Designing a nanobody against Elongin-B

Elongin-B is a small ubiquitin-like protein that pairs with Elongin-C. The site considered here spans a stretch of its beta sheet, a neighboring helix and a proline-containing loop.

The target sequence is: MYVFLTIRRHKTTIFTDAKDSNTLFELKRIVEGILKRPPDKQQMYKDDQLLDHGKTLGECGFTSQTARPQAPATVGLAFRADEAFETLKI

The starting binder, a nanobody of 117 residues, is: EVQLVESGGGLVQTGGSLRLSCTASGSISSFRVMGWYRQVPGTQYELVAGITLGGYTNYEDSVKGRFTISRDNAKNTLYLQMNSLKPEDTGMYYCAGIIRGRITLSWGQGTQVTVSS

In silico complex, binder last:
């Protein structure tokens, strides 16, 4: 099943689809292609909860019913600075 | 590797219109999601409009009613019609697409839009 997502960091937005069987790691690869930050420098969030990069989108609670093309679900994104990951702001 | 090339940017006065085009080196029907993004240098990317293969559109609130995204699969082209342009619409506009079956991103080089007061 396909899910539709907006990946947000500050004012940055990426609109994408994925299968619910895709992993968070695969999603981080999309971010790497656009924003040039490798997956190990990224953290992703659903509703302030840090997501495990080894889980599927479906395991993280993204469904085709709630992540629709006209109303995509939001994935929060934070990058690692020199010492720590930045504070997530959604 | 599908390449995307943006065109149609330029200098226009407030209230004016521009039509951006994004032409693919391969078939755009291989992209399930395409979109237009914009950036003022030194700022973050902002989604302007997205469109699915099925025709669903998603617009940033600040452009709703002024911008229209469309795709022409026969011409391998994605369009952004921009009407009632404002100075805050100034930026580099990029076309992007996600290829079916895997998360594979194609991203264009950009076209500059400058809206003068």
């Amino acid at each position: 099943m396909y899910v539709f997502l907006t990946i947000r960091r500050h004012k940055t937005t990426i609109f994408t689809d994925a299968k619910d069987s895709n992993t968070l790691f695969e999603l981080k690869r999309i971010v790497e292609g656009i924003l040039k930050r490798p997956p190990d420098k990224q953290q992703m969030y659903k509703d302030d909860q840090l997501l495990d990069h080894g889980k599927t989108l479906g395991e993280c609670g993204f469904t085709s019913q709630t992540a629709r093309p006209q109303a995509p679900a939001t994935v929060g994104l934070a990058f690692r600075a020199d010492e720590a990951f930045e504070t997530l702001k959604i | 590797e599908v390449q995307l090339v943006e065109s149609g940017g330029g200098l226009v006065q407030t209230g004016g219109s521009l039509r951006l085009s994004c032409t693919a080196s391969g078939s755009i029907s291989s992209f399930r999601v395409m979109g237009w993004y914009r950036q003022v240098p030194g700022t973050q990317y902002e989604l302007v409009a997205g469109i699915t293969l099925g025709g669903y559109t998603n617009y940033e609130d600040s452009v709703k009613g002024r911008f229209t995204i469309s795709r022409d699969n026969a011409k391998n082209t994605l369009y952004l019609q921009m009407n009632s342009l404002k100075p805050e619409d100034t930026g580099m506009y990029y076309c992007a697409g996600i290829i079916r079956g895997r998360i594979t991103l194609s991203w264009g080089q950009g076209t500059q839009v400058t809206v003068s007061s």

All structures and effects on binding described here are a prediction model's estimates, presumably reasonable but not measured. Residues are numbered sequentially along each chain, not by an antibody scheme.

At the start, the binder's CDR1 loop sets R32 against target Y2 and D17, and V33 against target F4, F15, T16 and D17. In CDR2, Y56 meets target P69 and Q70, while I103 and L105 of CDR3 lie along the target helix. Each round makes substitutions in the parent sequence, meaning the best design so far.

What happens with R32->V in CDR1 and G101->H in CDR3? Predicted binding is weaker. In the parent sequence, R32 forms a salt bridge with target D17, and G101 only grazes target Y2. The variant cannot be placed reliably on the target. Valine has no charge to pair with aspartate, which is one plausible cost, but the histidine may also matter.

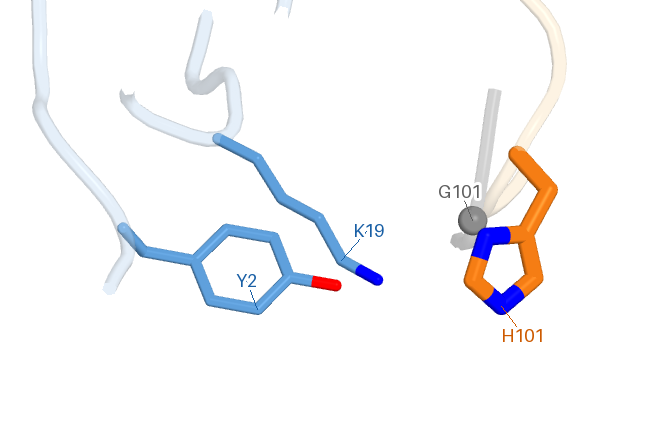
G101->H is shown near target Y2 and K19, with the old residue gray, the new one orange and the target's residues blue. Here and below, any dashes link polar atoms that lie close in one sampled model; a bond that most other predictions lack is treated as absent in the text.

How does G50->Y in CDR2 fare? It is computed to be unfavorable. The glycine makes only faint contact with target F15, and with tyrosine the binding geometry becomes uncertain. There may be too little room here for an aromatic ring.

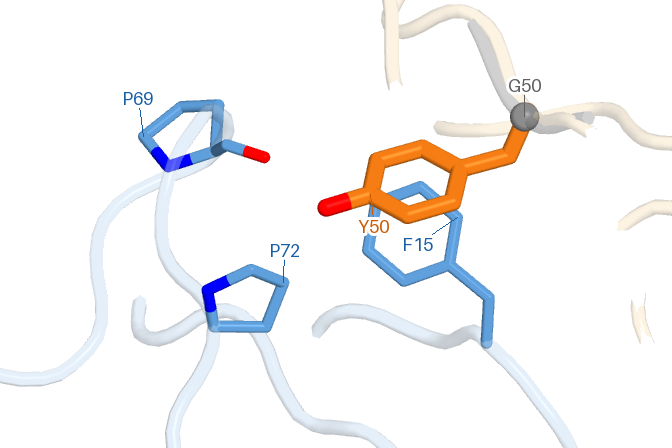
G50->Y is laid onto the parent's pose, beside target F15, P69 and P72.

What about R32->H together with L105->G in CDR3? The modelled interaction gets weaker, and no dependable arrangement of the complex emerges. Histidine, shorter than arginine and mostly neutral, is probably a poorer partner for target D17. Glycine removes the side chain that rested on target G33 and I34. Either loss could be responsible.

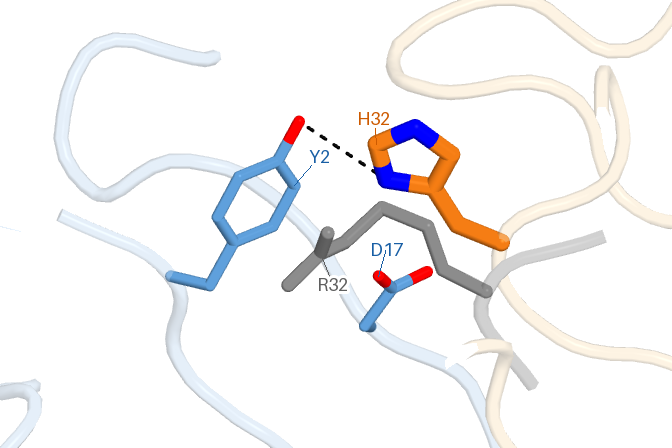
R32->H is shown with target Y2 and D17.

What comes of the CDR3 substitutions I98->S, G101->V and R102->N? Predicted binding is reduced. Beforehand, I98 lies against target T16, G101 brushes target Y2, and R102 has no consistent partner. The variant's placement is too uncertain to show which change matters, and the starting design remains the parent sequence.

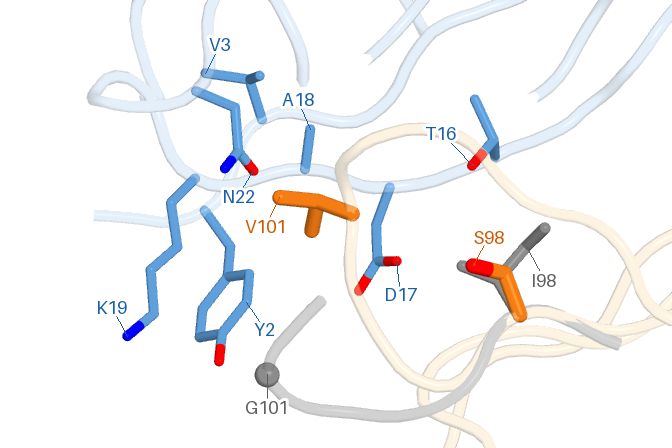
I98->S and G101->V are laid onto the parent's pose, near target residues including Y2, T16, D17 and N22.

And I98->P on its own? Predicted binding is improved, and this becomes the parent sequence. Where isoleucine leaned on target T16, proline only skims T16 and D17. Elsewhere, binder R32 gains a hydrogen bond to target Y2, while binder N58 eases away from target F15. These contacts do not clearly explain the gain. Proline restricts the backbone, so it may hold CDR3 in a useful shape.

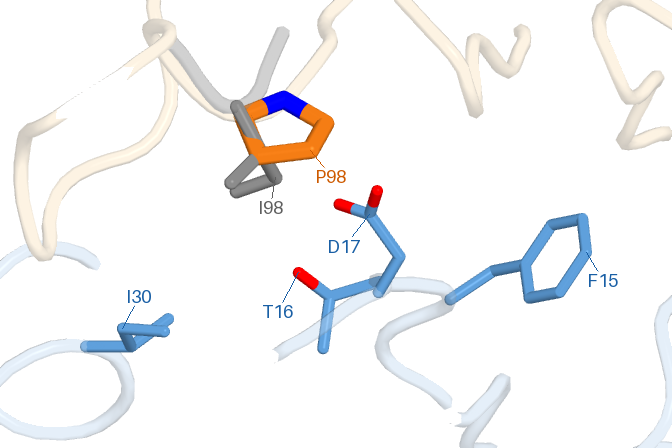
I98->P is shown among target F15, T16, D17 and I30.

What do I51->N and Y56->Q do in CDR2? The variant is expected to be a weaker binder. Position 51 stays in marginal contact with target F15, while glutamine at 56 keeps target Q70 but loses P69. Aromatic rings stack well on proline, so that loss may matter, although a polar residue at 51 could also unsettle the nanobody's own packing.

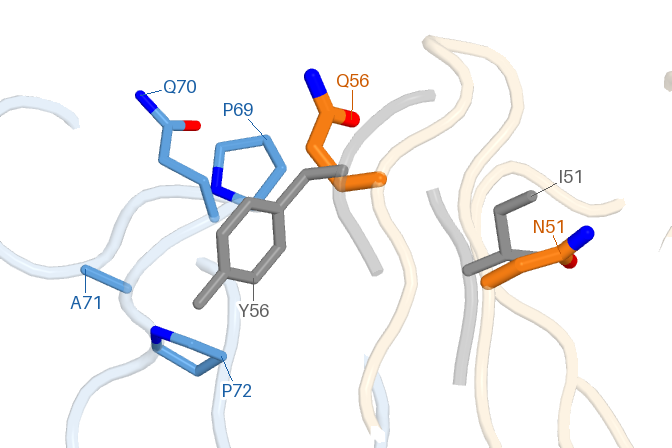
Y56->Q and I51->N are shown with target P69, Q70, A71 and P72.

What is the effect of V33->I in CDR1? Predicted binding is weaker. Isoleucine meets the same target residues as valine, namely F4, F15, T16 and D17, so the contacts alone give no reason. Its extra carbon may crowd an already snug fit against the sheet.

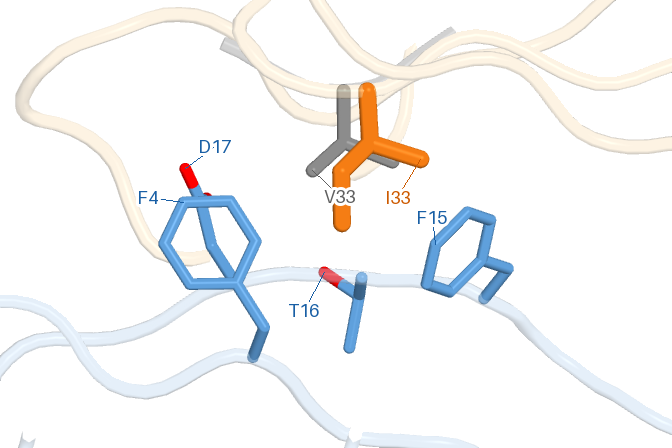
V33->I is shown against target F4, F15, T16 and D17.

How does the combination of R32->S, Y56->F and N58->D turn out? It is computed to be unfavorable. Serine touches target F4 and hydrogen bonds to D17, but gives up arginine's salt bridge and its hydrogen bond to target Y2. Phenylalanine keeps target Q70 and trades P69 for F15 and P72. Aspartate forms a salt bridge with target R8 and rests on F15. Binder T52 also gains a hydrogen bond to the backbone of target P69, and binder R100 reaches target Y2. The new contacts apparently fail to repay what is lost, though no single substitution can be blamed.

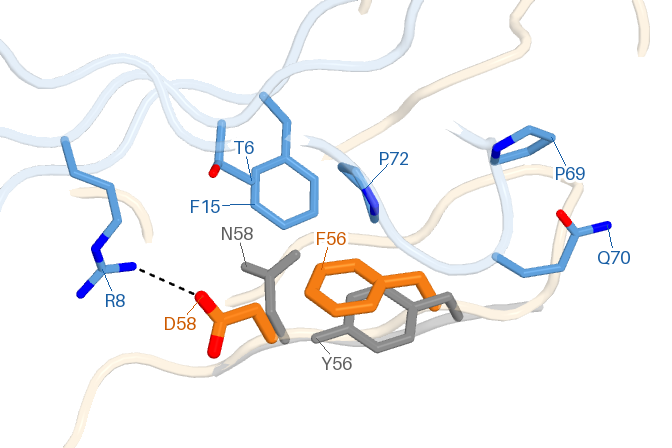
Y56->F and N58->D are shown near target R8, F15, P69, Q70 and P72, with the parent binder laid onto the new pose.

What does Y56->R do alone? The modelled interaction gets weaker. Tyrosine lies against target P69 and Q70, whereas the arginine variant has no well-defined position on the target. A flexible, charged chain is probably a poor stand-in for the ring along this loop.

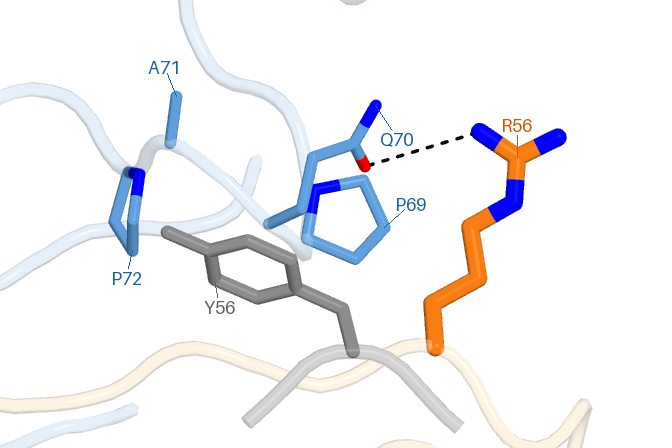
Y56->R is shown beside target P69, Q70, A71 and P72.

What if R32->Y, G50->T and Y56->L are made together? Predicted binding is much weaker, and the new contacts cannot be read with any certainty. The substitutions remove the charge that pairs with target D17, add bulk near target F15, and take away the ring beside target P69. These costs may well add up.

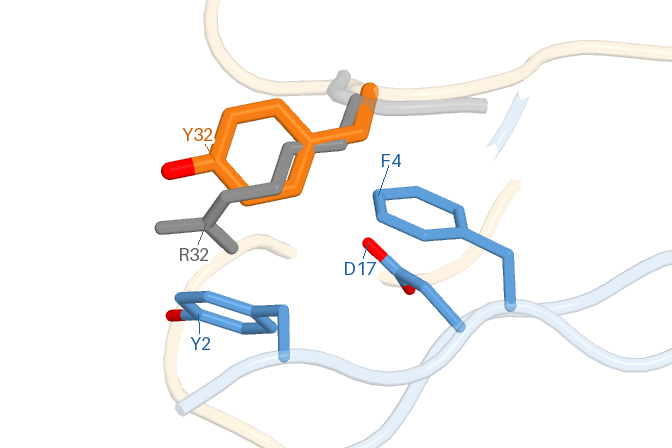
R32->Y is shown with target Y2, F4 and D17.

How do I51->L, Y56->I and L105->Q fare as a set? Predicted binding is reduced. In the parent sequence, these positions respectively graze target F15, cover target P69 and Q70, and touch target I34. The variant does not settle into a trustworthy complex. Losing the ring at 56 or putting a polar amide beside target I34 could each contribute.

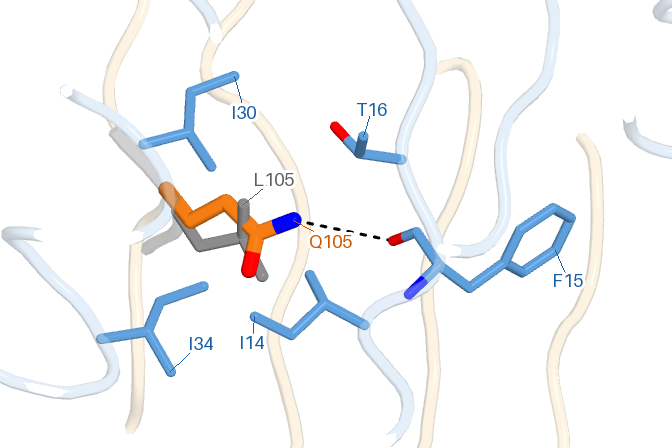
L105->Q is shown among target I14, F15, T16, I30 and I34.

What follows from P98->L in CDR3? It is computed to be strongly unfavorable. Proline has only light contact with target T16 and D17, yet with leucine the binder's placement becomes doubtful. Since the similarly sized isoleucine also trails proline, loop shape probably matters more here than hydrophobic bulk.

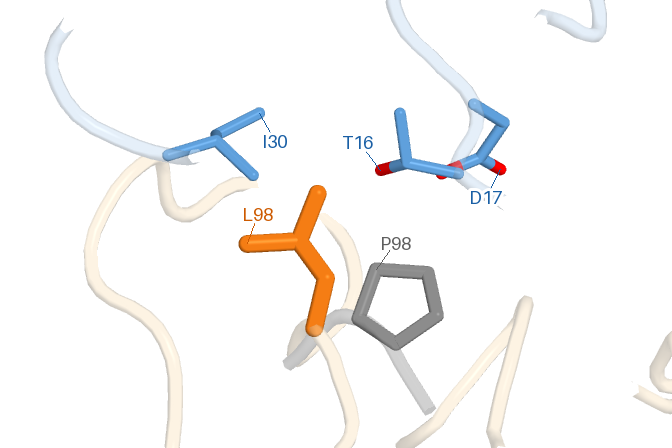
P98->L is shown near target T16, D17 and I30.

What happens with T104->S and L105->F in CDR3? Predicted binding is much stronger, and both join P98 in the parent sequence. Position 104 merely brushes target I30 before and after. Leucine at 105 rested on target I34, whereas phenylalanine reaches target I14, T16, I30 and I34. The ring appears to fill a largely hydrophobic groove between strand and helix. That is a plausible source of the gain, although the two substitutions are not tested separately.

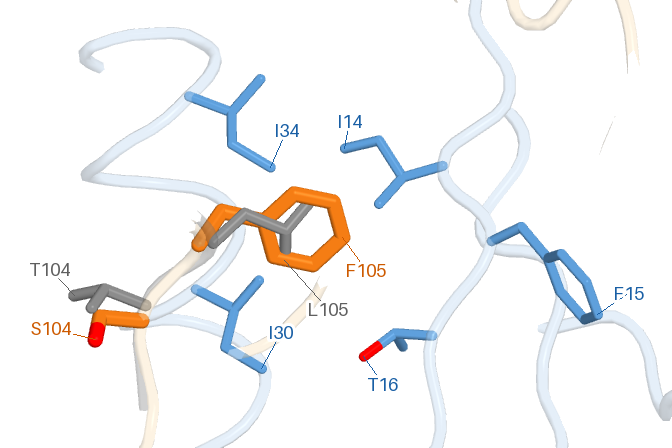
L105->F and T104->S are shown with target I14, F15, T16, I30 and I34.

How does F105->Y compare? It is expected to give a weaker binder. Tyrosine keeps target I14, I30 and I34 and adds a hydrogen bond to the backbone of target F15, but loses contact with T16. Burying a hydroxyl means stripping water from it, which may cost more than the new bond returns.

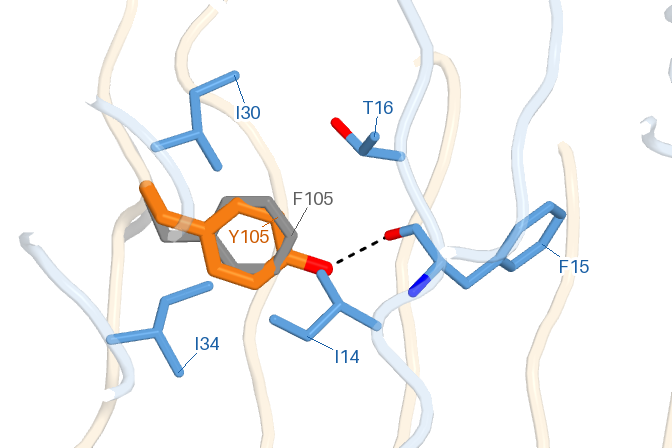
F105->Y is shown among target I14, F15, T16, I30 and I34.

What results from G50->A and Y56->T in CDR2, with I103->Q in CDR3? The modelled interaction gets much weaker. Alanine now presses on target F15, and threonine retains target P69 and Q70. Glutamine keeps E26 and R29 on the target helix but loses the hydrophobic I30. Binder T52 loses target F15 and P69, even as binder N58 gains F15 and binder Q44 hydrogen bonds to target R9. Poorer packing on the helix and a shifted CDR2 are both possible causes.

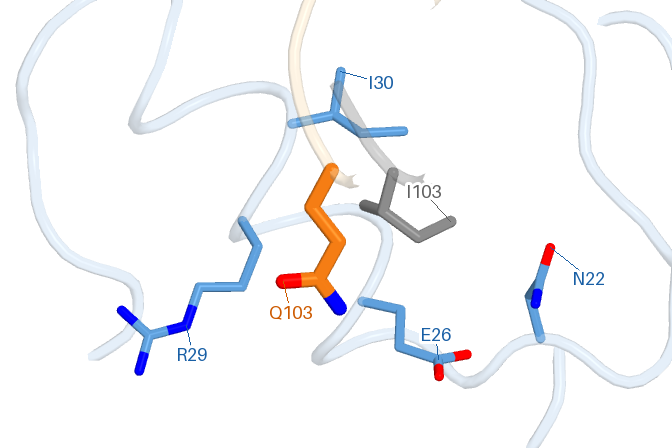
I103->Q is shown beside target N22, E26, R29 and I30.

And V33->A paired with Y56->T? Predicted binding is greatly reduced. Alanine still meets target F4, F15 and T16 but falls short of D17, while threonine again touches target P69 and Q70. Both side chains are smaller than those they replace, so they may cover much the same residues less fully.

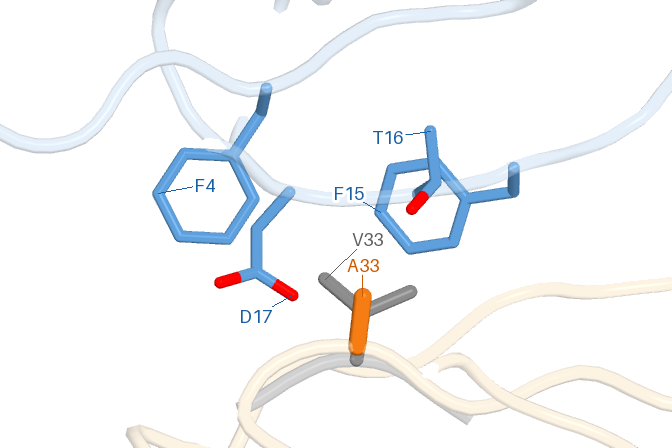
V33->A is shown against target F4, F15, T16 and D17.

What do L53->R and N58->I in CDR2 do alongside I103->L in CDR3? The set is computed to be favorable and enters the parent sequence. Position 53 has no lasting contact with the target in either form. Asparagine at 58 only grazed target F15, whereas isoleucine sits against both F15 and P72, nonpolar partners that suit it. Leucine at 103 keeps target E26 and I30 and lets go of R29. The added packing at 58 could explain the gain, but its share is not isolated.

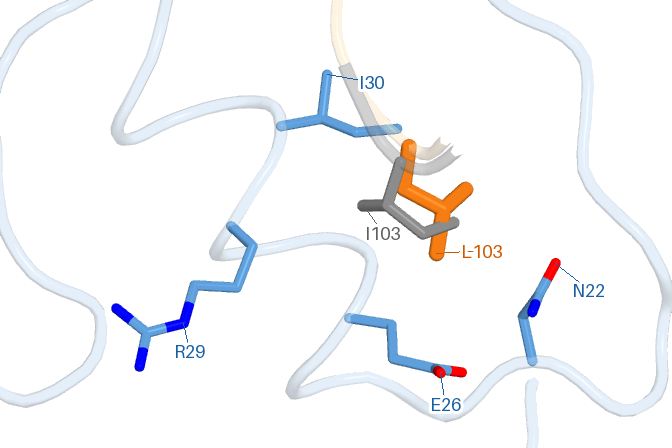
I103->L is shown beside target N22, E26, R29 and I30.

What about I58->V with S104->G? Predicted binding is weaker, so the parent sequence stands. The shorter valine keeps target F15 but no longer reaches P72. Glycine, like serine, scarcely meets target I30, though it may loosen CDR3. Either effect could account for the decline.

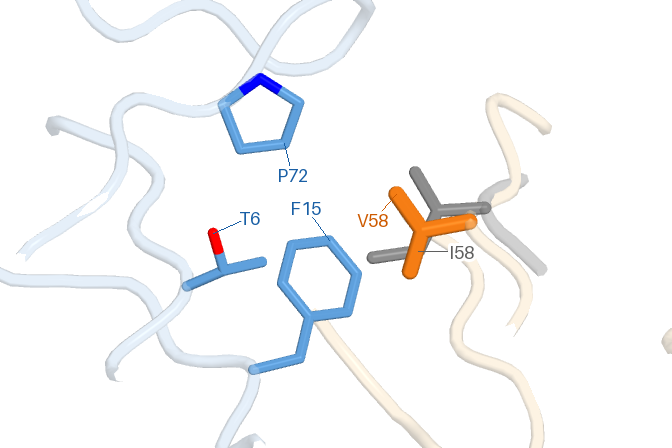
I58->V is shown with target T6, F15 and P72.

The best design overall carries L53->R, N58->I, I98->P, I103->L, T104->S and L105->F. It is expected to be a much stronger binder than the starting design, and its interface is modelled with confidence.

Its sequence is: EVQLVESGGGLVQTGGSLRLSCTASGSISSFRVMGWYRQVPGTQYELVAGITRGGYTIYEDSVKGRFTISRDNAKNTLYLQMNSLKPEDTGMYYCAGPIRGRLSFSWGQGTQVTVSS

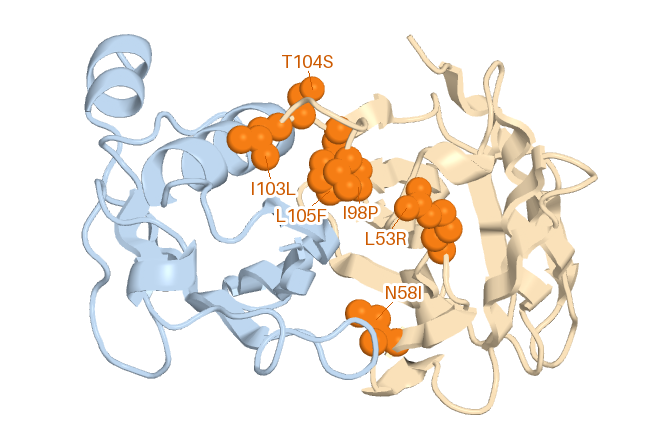
The whole final complex is shown with the target pale blue, the binder pale orange and the side chains that differ from the start as orange spheres.

Against this target, the predictions favor well-fitted nonpolar side chains supported by a few polar links. In CDR3, they favor phenylalanine at 105 between target I14, T16, I30 and I34, an aliphatic residue at 103 against target I30, and proline at 98. In CDR1, they favor arginine at 32 for target D17 and Y2, and valine at 33 on the sheet. In CDR2, they favor glycine at 50, tyrosine at 56 beside target P69 and Q70, and isoleucine at 58 spanning target F15 and P72. Single substitutions support the choices at 33, 50, 56, 98 and 105, while the others rest on combined changes.

Several binder residues that are never varied also carry the modelled interface. T52 touches target F4, F15 and P69. In the framework, Y37 hydrogen bonds to the backbone of target F15, the Y45 backbone bonds to target T12, L47 covers target T13 and F15, and W107 meets target I34.

The predictions argue against giving up the binder's charge at 32, resizing 33, adding bulk at 50, replacing Y56 or P98, and placing polar groups at 103 or 105. They also suggest that a new hydrogen bond or salt bridge need not make up for a disturbed fit.